The binder covers a surface of the toluene tolerance protein from unclassified Porticoccaceae where helices, strands and loops meet. Tyrosines, leucines and isoleucines give this site a hydrophobic core, with polar and charged groups around it. The binder is a helical miniprotein of 66 residues.

Target sequence: MDDIMTRFKKIIGGLWLCFSILGAAHNASAEVLEQNPFDNIEQMTTKVIAIIAEHKDQYPSNEVVYFHALDRLMGEYVDFSRIAGRVMGVHSKASSADQRGRFIALFREGLVETYGRGLMSYGDEKIVLVNREALDPKIRAIKVLQQIRSATAIYPLEYWVARKKTGEWKVINVVLNGINLESIFKSQFTKAAQKSSANLDEVIDSWLKSAD

Starting binder sequence: MSDEEEKEVLKEIEELIEFFEKKAKESKDSIFGLGLAQVLAVVKNITDPEDIRETLKEIRSKFEKQ

Modelled complex:
């Protein structure tokens, strides 16, 4: 009798926690849900917009704090190691682990700073996901299509996302208004490597040399 | 490439950059701020003026199709 009542009280306590968890789930919890990549990209979009809104009034004097916040968020949603490797192309296999690690860090920093500055132009556009579908659990890579809808025009924004073995979906490429970012950066890396006679240290060390 | 030809290429690059700077400043569409970011990334990473010009022209063509 007492053992049954103890088990029943544990079940009831669990139900109270379930109500709290359900309420948190309605607020789009940052667990990076294993549900599907469409929810993942919508959550990322919402969080990027929130970071912009939080920092815009003091920008650019708060630039360091803004880039740090954006970098933390992008670390949750973007597979920078995989993108950097694809950007290095054929030179990735010729590189040392130290060269790859340095490039990944520089590439990530450069992307956050360059596109972080560009994101400060965000105003009142609606960002709409247009290809949501039920997902086969066996699919490990898919394209997520968004539209940036302004008062005057619609601009395509496409994410290539892949599921890691650990279960989270991460961005592995972006196609911004028809410009494939991997293709652009890979072309740049390949041309720099050709001109340096494949001196990868020279290419990596100069990758994010600011003209500013 | 001759010095005169290189001067002409560099002038075209500056005009392409100015196009995006003007659009990013004047337009309320955030895409032009991201377009300027892409242009600046190209200029930082490519040293050959002809390659820069060719890449920036491709980027501009995508932004003018709207």

All structures and binding effects described here come from computation, and none has been measured. Substitutions are always in the binder, and each round builds on the best design so far.

Round 1. The binder bearing Ser27 to Glu and Ser30 to Ala is predicted to engage the target more tightly than the starting design, and both substitutions are kept. Glu27 brushes target Thr152, where serine had no lasting contact. Ala30 gives up a side-chain hydrogen bond to target Glu125 but keeps the backbone one and still rests against target Tyr122. The intervening binder loop trades Asp29's bonds to target Ser150, Thr152 and Tyr155 for backbone bonds with target Ser121 and Gly123, which may explain the gain.

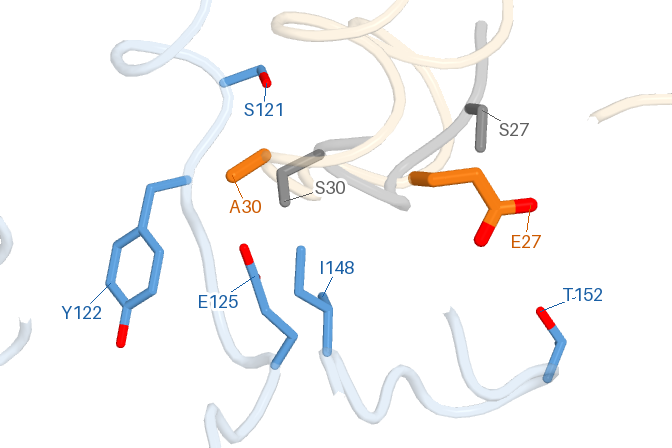
Ser27 to Glu and Ser30 to Ala, with old side chains gray, new ones orange, and target residues including Tyr122, Glu125 and Thr152 blue. In every panel, a dashed line is a polar contact in that particular model; a bond that most other predictions lack is treated as absent in the text.

Round 2. The variant with Lys44 to Gln and Lys62 to Ile is expected to bind less tightly than the best design so far, and is dropped. Gln44 removes a like charge near target Arg117 but only grazes target Leu208 and Ser210, which lysine lay against. Ile62 stays on target Ile179 but loses a backbone hydrogen bond to target Asn177. These losses seem to outweigh any relief of repulsion.

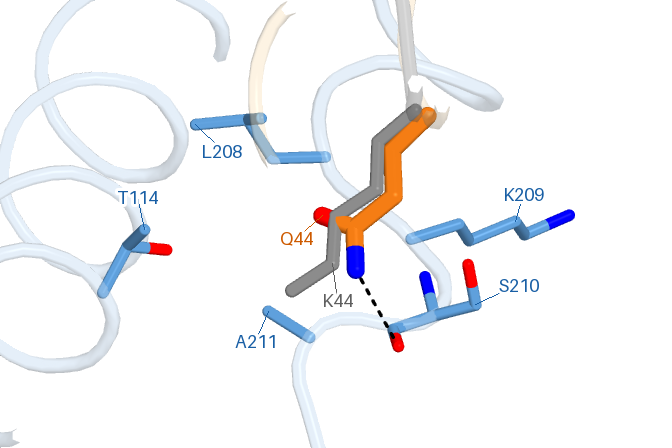
Lys44 to Gln beside target Leu208, Ser210 and Ala211.

Round 3. The predicted outcome of Ala41 to Gln with Ile46 to Phe is an improvement, and both carry forward. Gln41 keeps alanine's contact with target Phe185 and adds a hydrogen bond to target Gln188. Phe46 covers target Ser187 as well as Gln188. Either larger side chain could be helping by reaching more of this target helix.

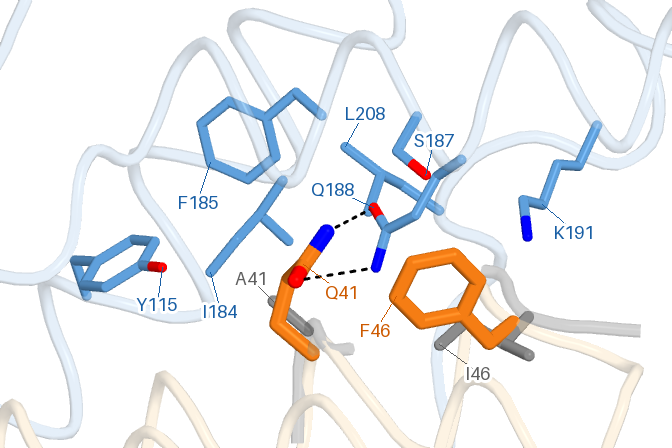
Ala41 to Gln and Ile46 to Phe beside target Phe185, Ser187 and Gln188.

Round 4. With Phe46 to Asn and Asp51 to Ser, predicted affinity diminishes, so neither stays. Asn46 leaves target Ser187 and hardly reaches Gln188, while Ser51 replaces a salt bridge to target Lys191 with a hydrogen bond. Less buried surface and lost charge pairing are both plausible causes.

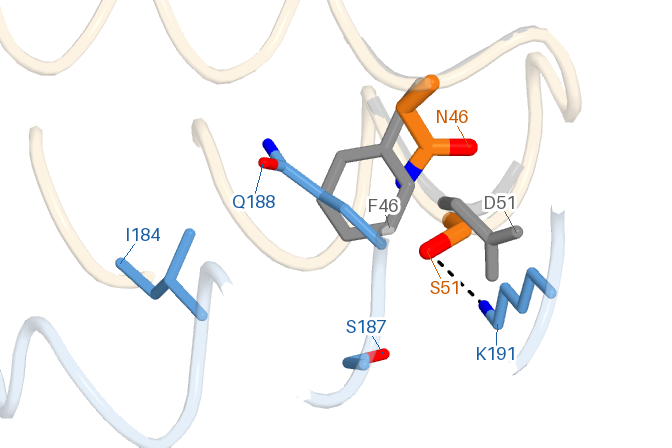
Phe46 to Asn and Asp51 to Ser near target Ser187, Gln188 and Lys191.

Round 5. Think of Lys28 to Gly with Gln38 to Thr as about neutral for predicted binding; the pair is not adopted. Glycine preserves the bond to target Gly123, which needs only backbone atoms. Thr38 exchanges contact with target Leu181 for a hydrogen bond to target Tyr115. Nearby, Phe46 loses its contacts and Gln41 switches its bond from target Gln188 to Thr114, with no evident net cost.

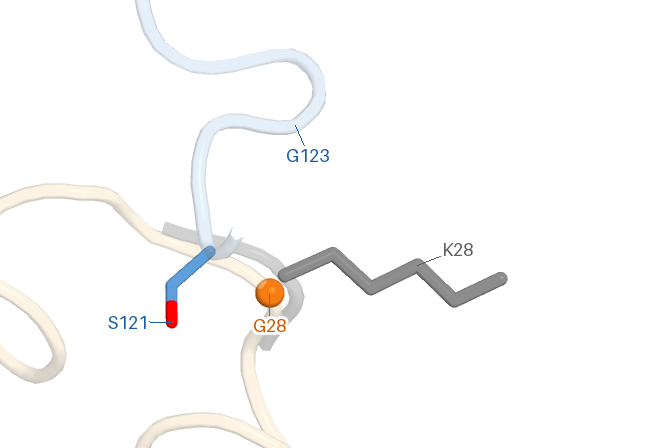
Lys28 to Gly next to target Ser121 and Gly123.

Round 6. For the binder carrying Phe32 to Val and Glu58 to Gln, modelled association is strongly disfavored, and the pair is discarded. Valine loses the ring's contact with target Tyr155, the binder shifts, and its bonds to target Thr152 and Gly123 disappear. Position 58 has no stable contact before or after, so the missing ring is the likelier cause.

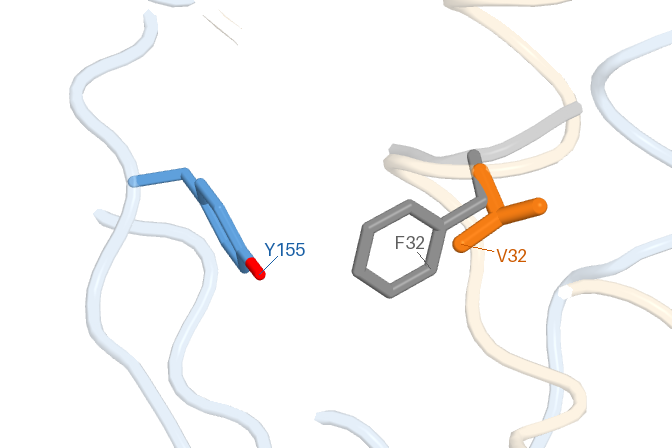
Phe32 to Val beside target Tyr155.

Round 7. The binder bearing Ala30 to Ser and Val42 to Ile is predicted to engage far less tightly, and is set aside. Ser30 bonds to target Glu125 through its side chain instead of its backbone and leaves target Tyr122. Where valine skimmed target Ile184 and Gln188, Ile42 presses against Thr114 and Phe185. The binder moves and loses bonds to target Gly123, Thr152 and Gln188, perhaps to accommodate the added bulk.

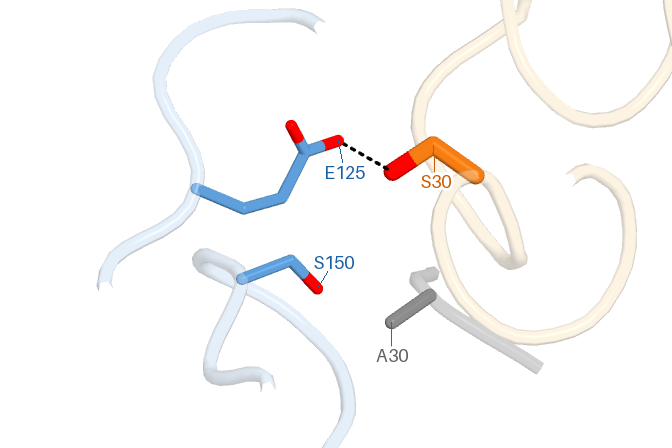
Ala30 to Ser near target Glu125 and Ser150, with the old binder overlaid on the new pose.

Round 8. The variant with Gln41 to Ile and Phe63 to Met is expected to bind much more weakly, and is not kept. Ile41 contacts target Thr114, Tyr115 and Phe185, but its side chain cannot hydrogen-bond to Gln188. Met63 only skims target Tyr155 and Asn177, where the ring sat. Bonds to target Gly123 and Thr152 also vanish, suggesting a disturbance beyond the substituted sites.

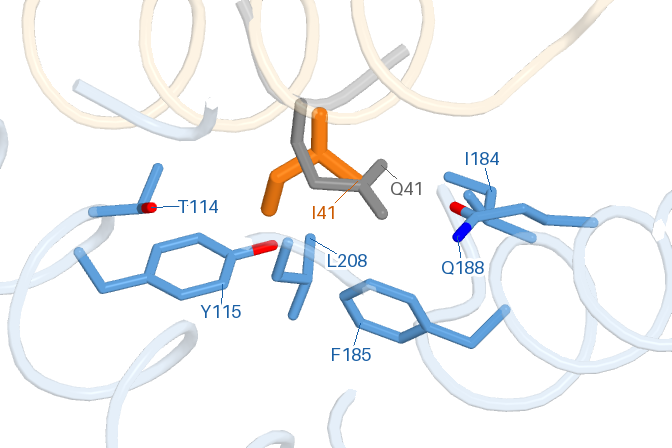
Gln41 to Ile among target Thr114, Tyr115, Phe185 and Gln188.

Round 9. The computed outcome of Val42 to Thr with Thr47 to Asp is essentially no change, so the best design so far stands. Thr42, similar in size to valine, remains in slight contact with target Gln188. Asp47 turns a hydrogen bond with target Lys195 into a salt bridge, with no apparent benefit.

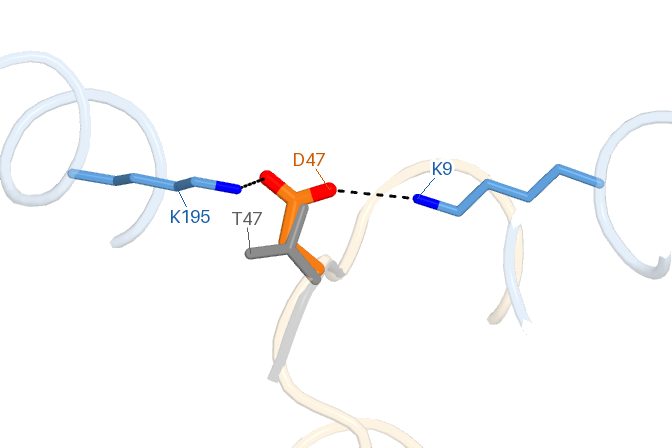
Thr47 to Asp with target Lys9 and Lys195, the old binder overlaid on the new pose.

Round 10. With Asp29 to Leu and Gln41 to Thr, predicted affinity is roughly retained, and neither is adopted. Leu29 removes a negative charge beside target Glu125 and lies against it and Ser150. Thr41 touches target Thr114, Tyr115 and Phe185 and holds Gln188 through a backbone bond. Binder Glu27 loses its bond to target Thr152, so gains and losses may cancel.

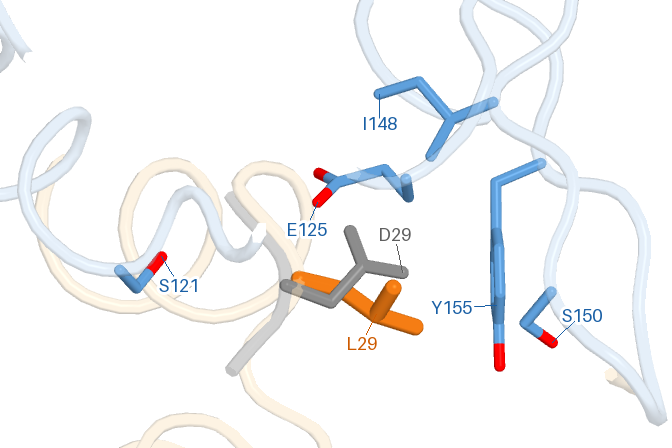
Asp29 to Leu near target Ser121, Glu125 and Ser150.

Round 11. Think of Asp29 to Tyr with Val42 to Thr as about neutral for modelled binding; the design stays as it is. Tyr29 behaves like leucine, contacting target Glu125 and Ser150 while the bond to target Thr152 again goes. Thr42 keeps valine's light contacts. Extra bulk at position 29 appears to buy little.

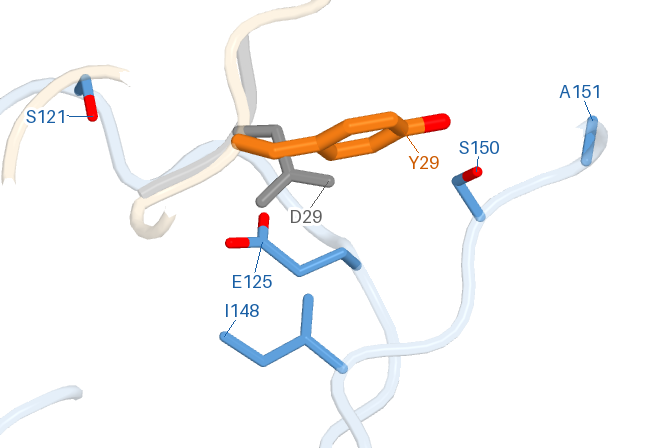
Asp29 to Tyr near target Ser121, Glu125 and Ser150.

Round 12. For the binder carrying Phe32 to Arg and Gln66 to Ile, predicted association is strongly disfavored, and both are dropped. The two original residues lie against target Tyr155. The variant cannot be placed reliably, so its contacts are unknown, though the result fits a need for the ring at position 32.

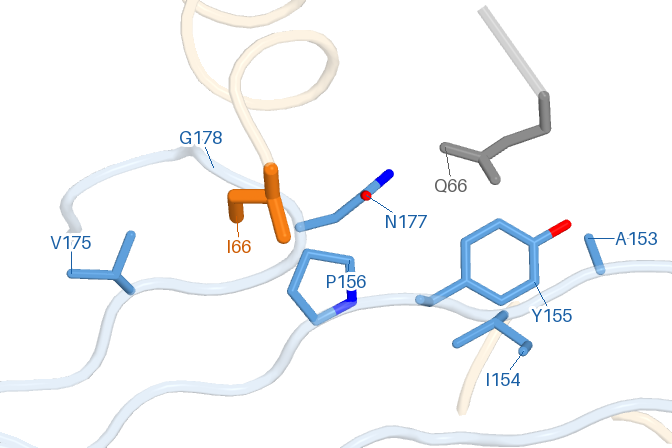
Gln66 to Ile near target Tyr155 and Asn177, with the variant overlaid on the earlier design's pose.

Round 13. The binder bearing Glu27 to Ala and Val42 to His is predicted to engage far less tightly, and is discarded. Ala27 cannot keep the hydrogen bond to target Thr152. His42 gains one to target Gln188, but binder Phe46 comes off target Ser187 and Gln188, and binder Thr47 releases target Lys195. The larger histidine may displace that binder loop.

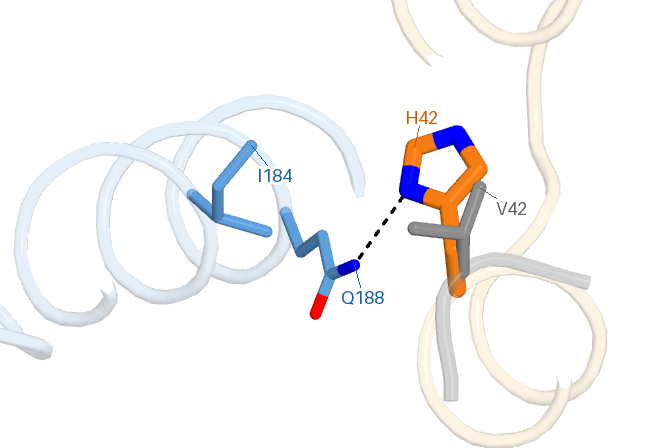
Val42 to His beside target Ile184 and Gln188.

Round 14. The variant with Glu27 to Ser and Phe46 to Ile is expected to bind much less tightly, so these starting residues are not restored. Ser27 loses target Thr152, and Ile46 keeps target Gln188 but not Ser187. Binder Asp29 returns to target Thr152 and Tyr155 as the backbone pairing with target Ser121 and Gly123 breaks, apparently undoing the rearrangement of round 1.

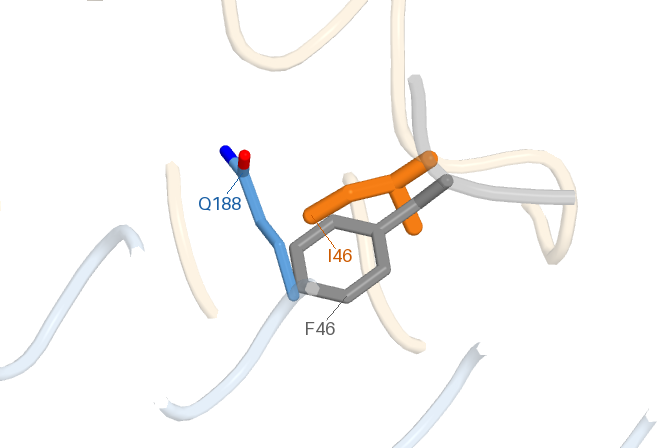
Phe46 to Ile beside target Gln188, with the old binder overlaid on the new pose.

Round 15. The predicted outcome of Asp29 to Ser with Asp48 to Glu is an improvement, and both are kept. Ser29 retains the backbone pairing with target Ser121 and replaces a like-charge encounter with target Glu125 by a hydrogen bond. Glu48 forms a salt bridge to target Lys195 that the shorter aspartate did not, while binder Thr47 lets go of that lysine. Either change could supply the gain.

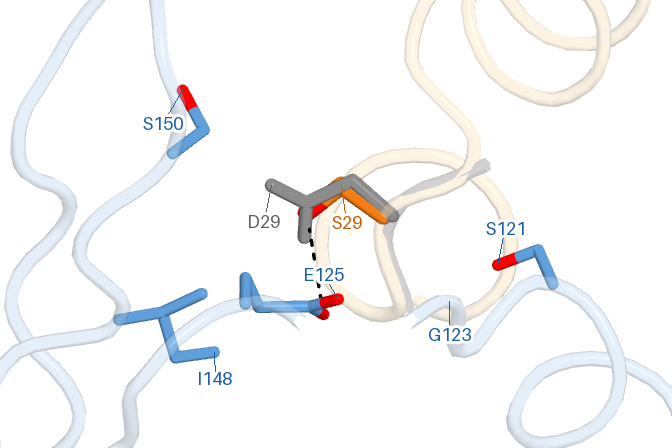
Asp29 to Ser near target Ser121, Gly123 and Glu125.

The round 15 design is the best overall and is predicted to bind far better than the start. It carries Ser27 to Glu, Asp29 to Ser, Ser30 to Ala, Ala41 to Gln, Ile46 to Phe and Asp48 to Glu.

Final binder sequence: MSDEEEKEVLKEIEELIEFFEKKAKEEKSAIFGLGLAQVLQVVKNFTEPEDIRETLKEIRSKFEKQ

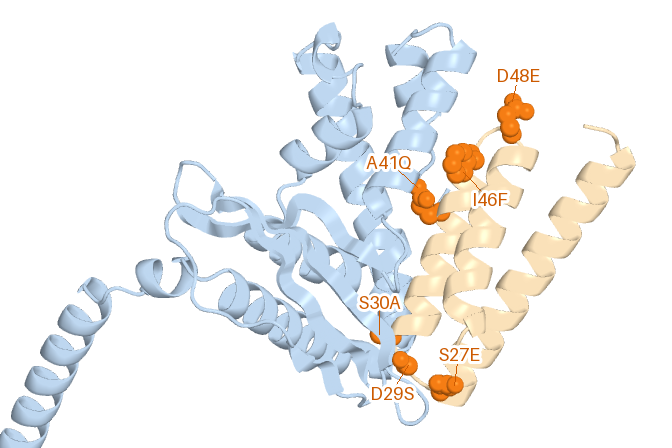
The final complex, with the target pale blue, the binder pale orange, and side chains that differ from the start as orange spheres.

The predictions favor a hydrophobic center with well-matched polar edges, although paired substitutions make each single-position preference an inference. Binder Ile31, Leu34, Ala37 and Ile59, never varied here, cover target Tyr115, Leu119, Tyr155, Leu176 and Ile179. Aromatic rings are favored at binder position 32 against target Tyr155, at 63 against Asn177, and at 46 against Ser187 and Gln188.

At one edge, the predictions favor binder Glu27, a small hydrogen-bonding residue at 29 and alanine at 30, with the loop backbone paired to target Ser121 and Gly123. Every variant that loses the Gly123 bond fares far worse, whereas the Thr152 bond can go without net cost. At the other edge, they favor a polar residue at binder position 41 for target Gln188, and acids at 48 and 51 for target Lys195 and Lys191. The changes to avoid are removing the binder's interface rings, enlarging position 42 beyond valine or threonine, and replacing Lys44 and Lys62 together.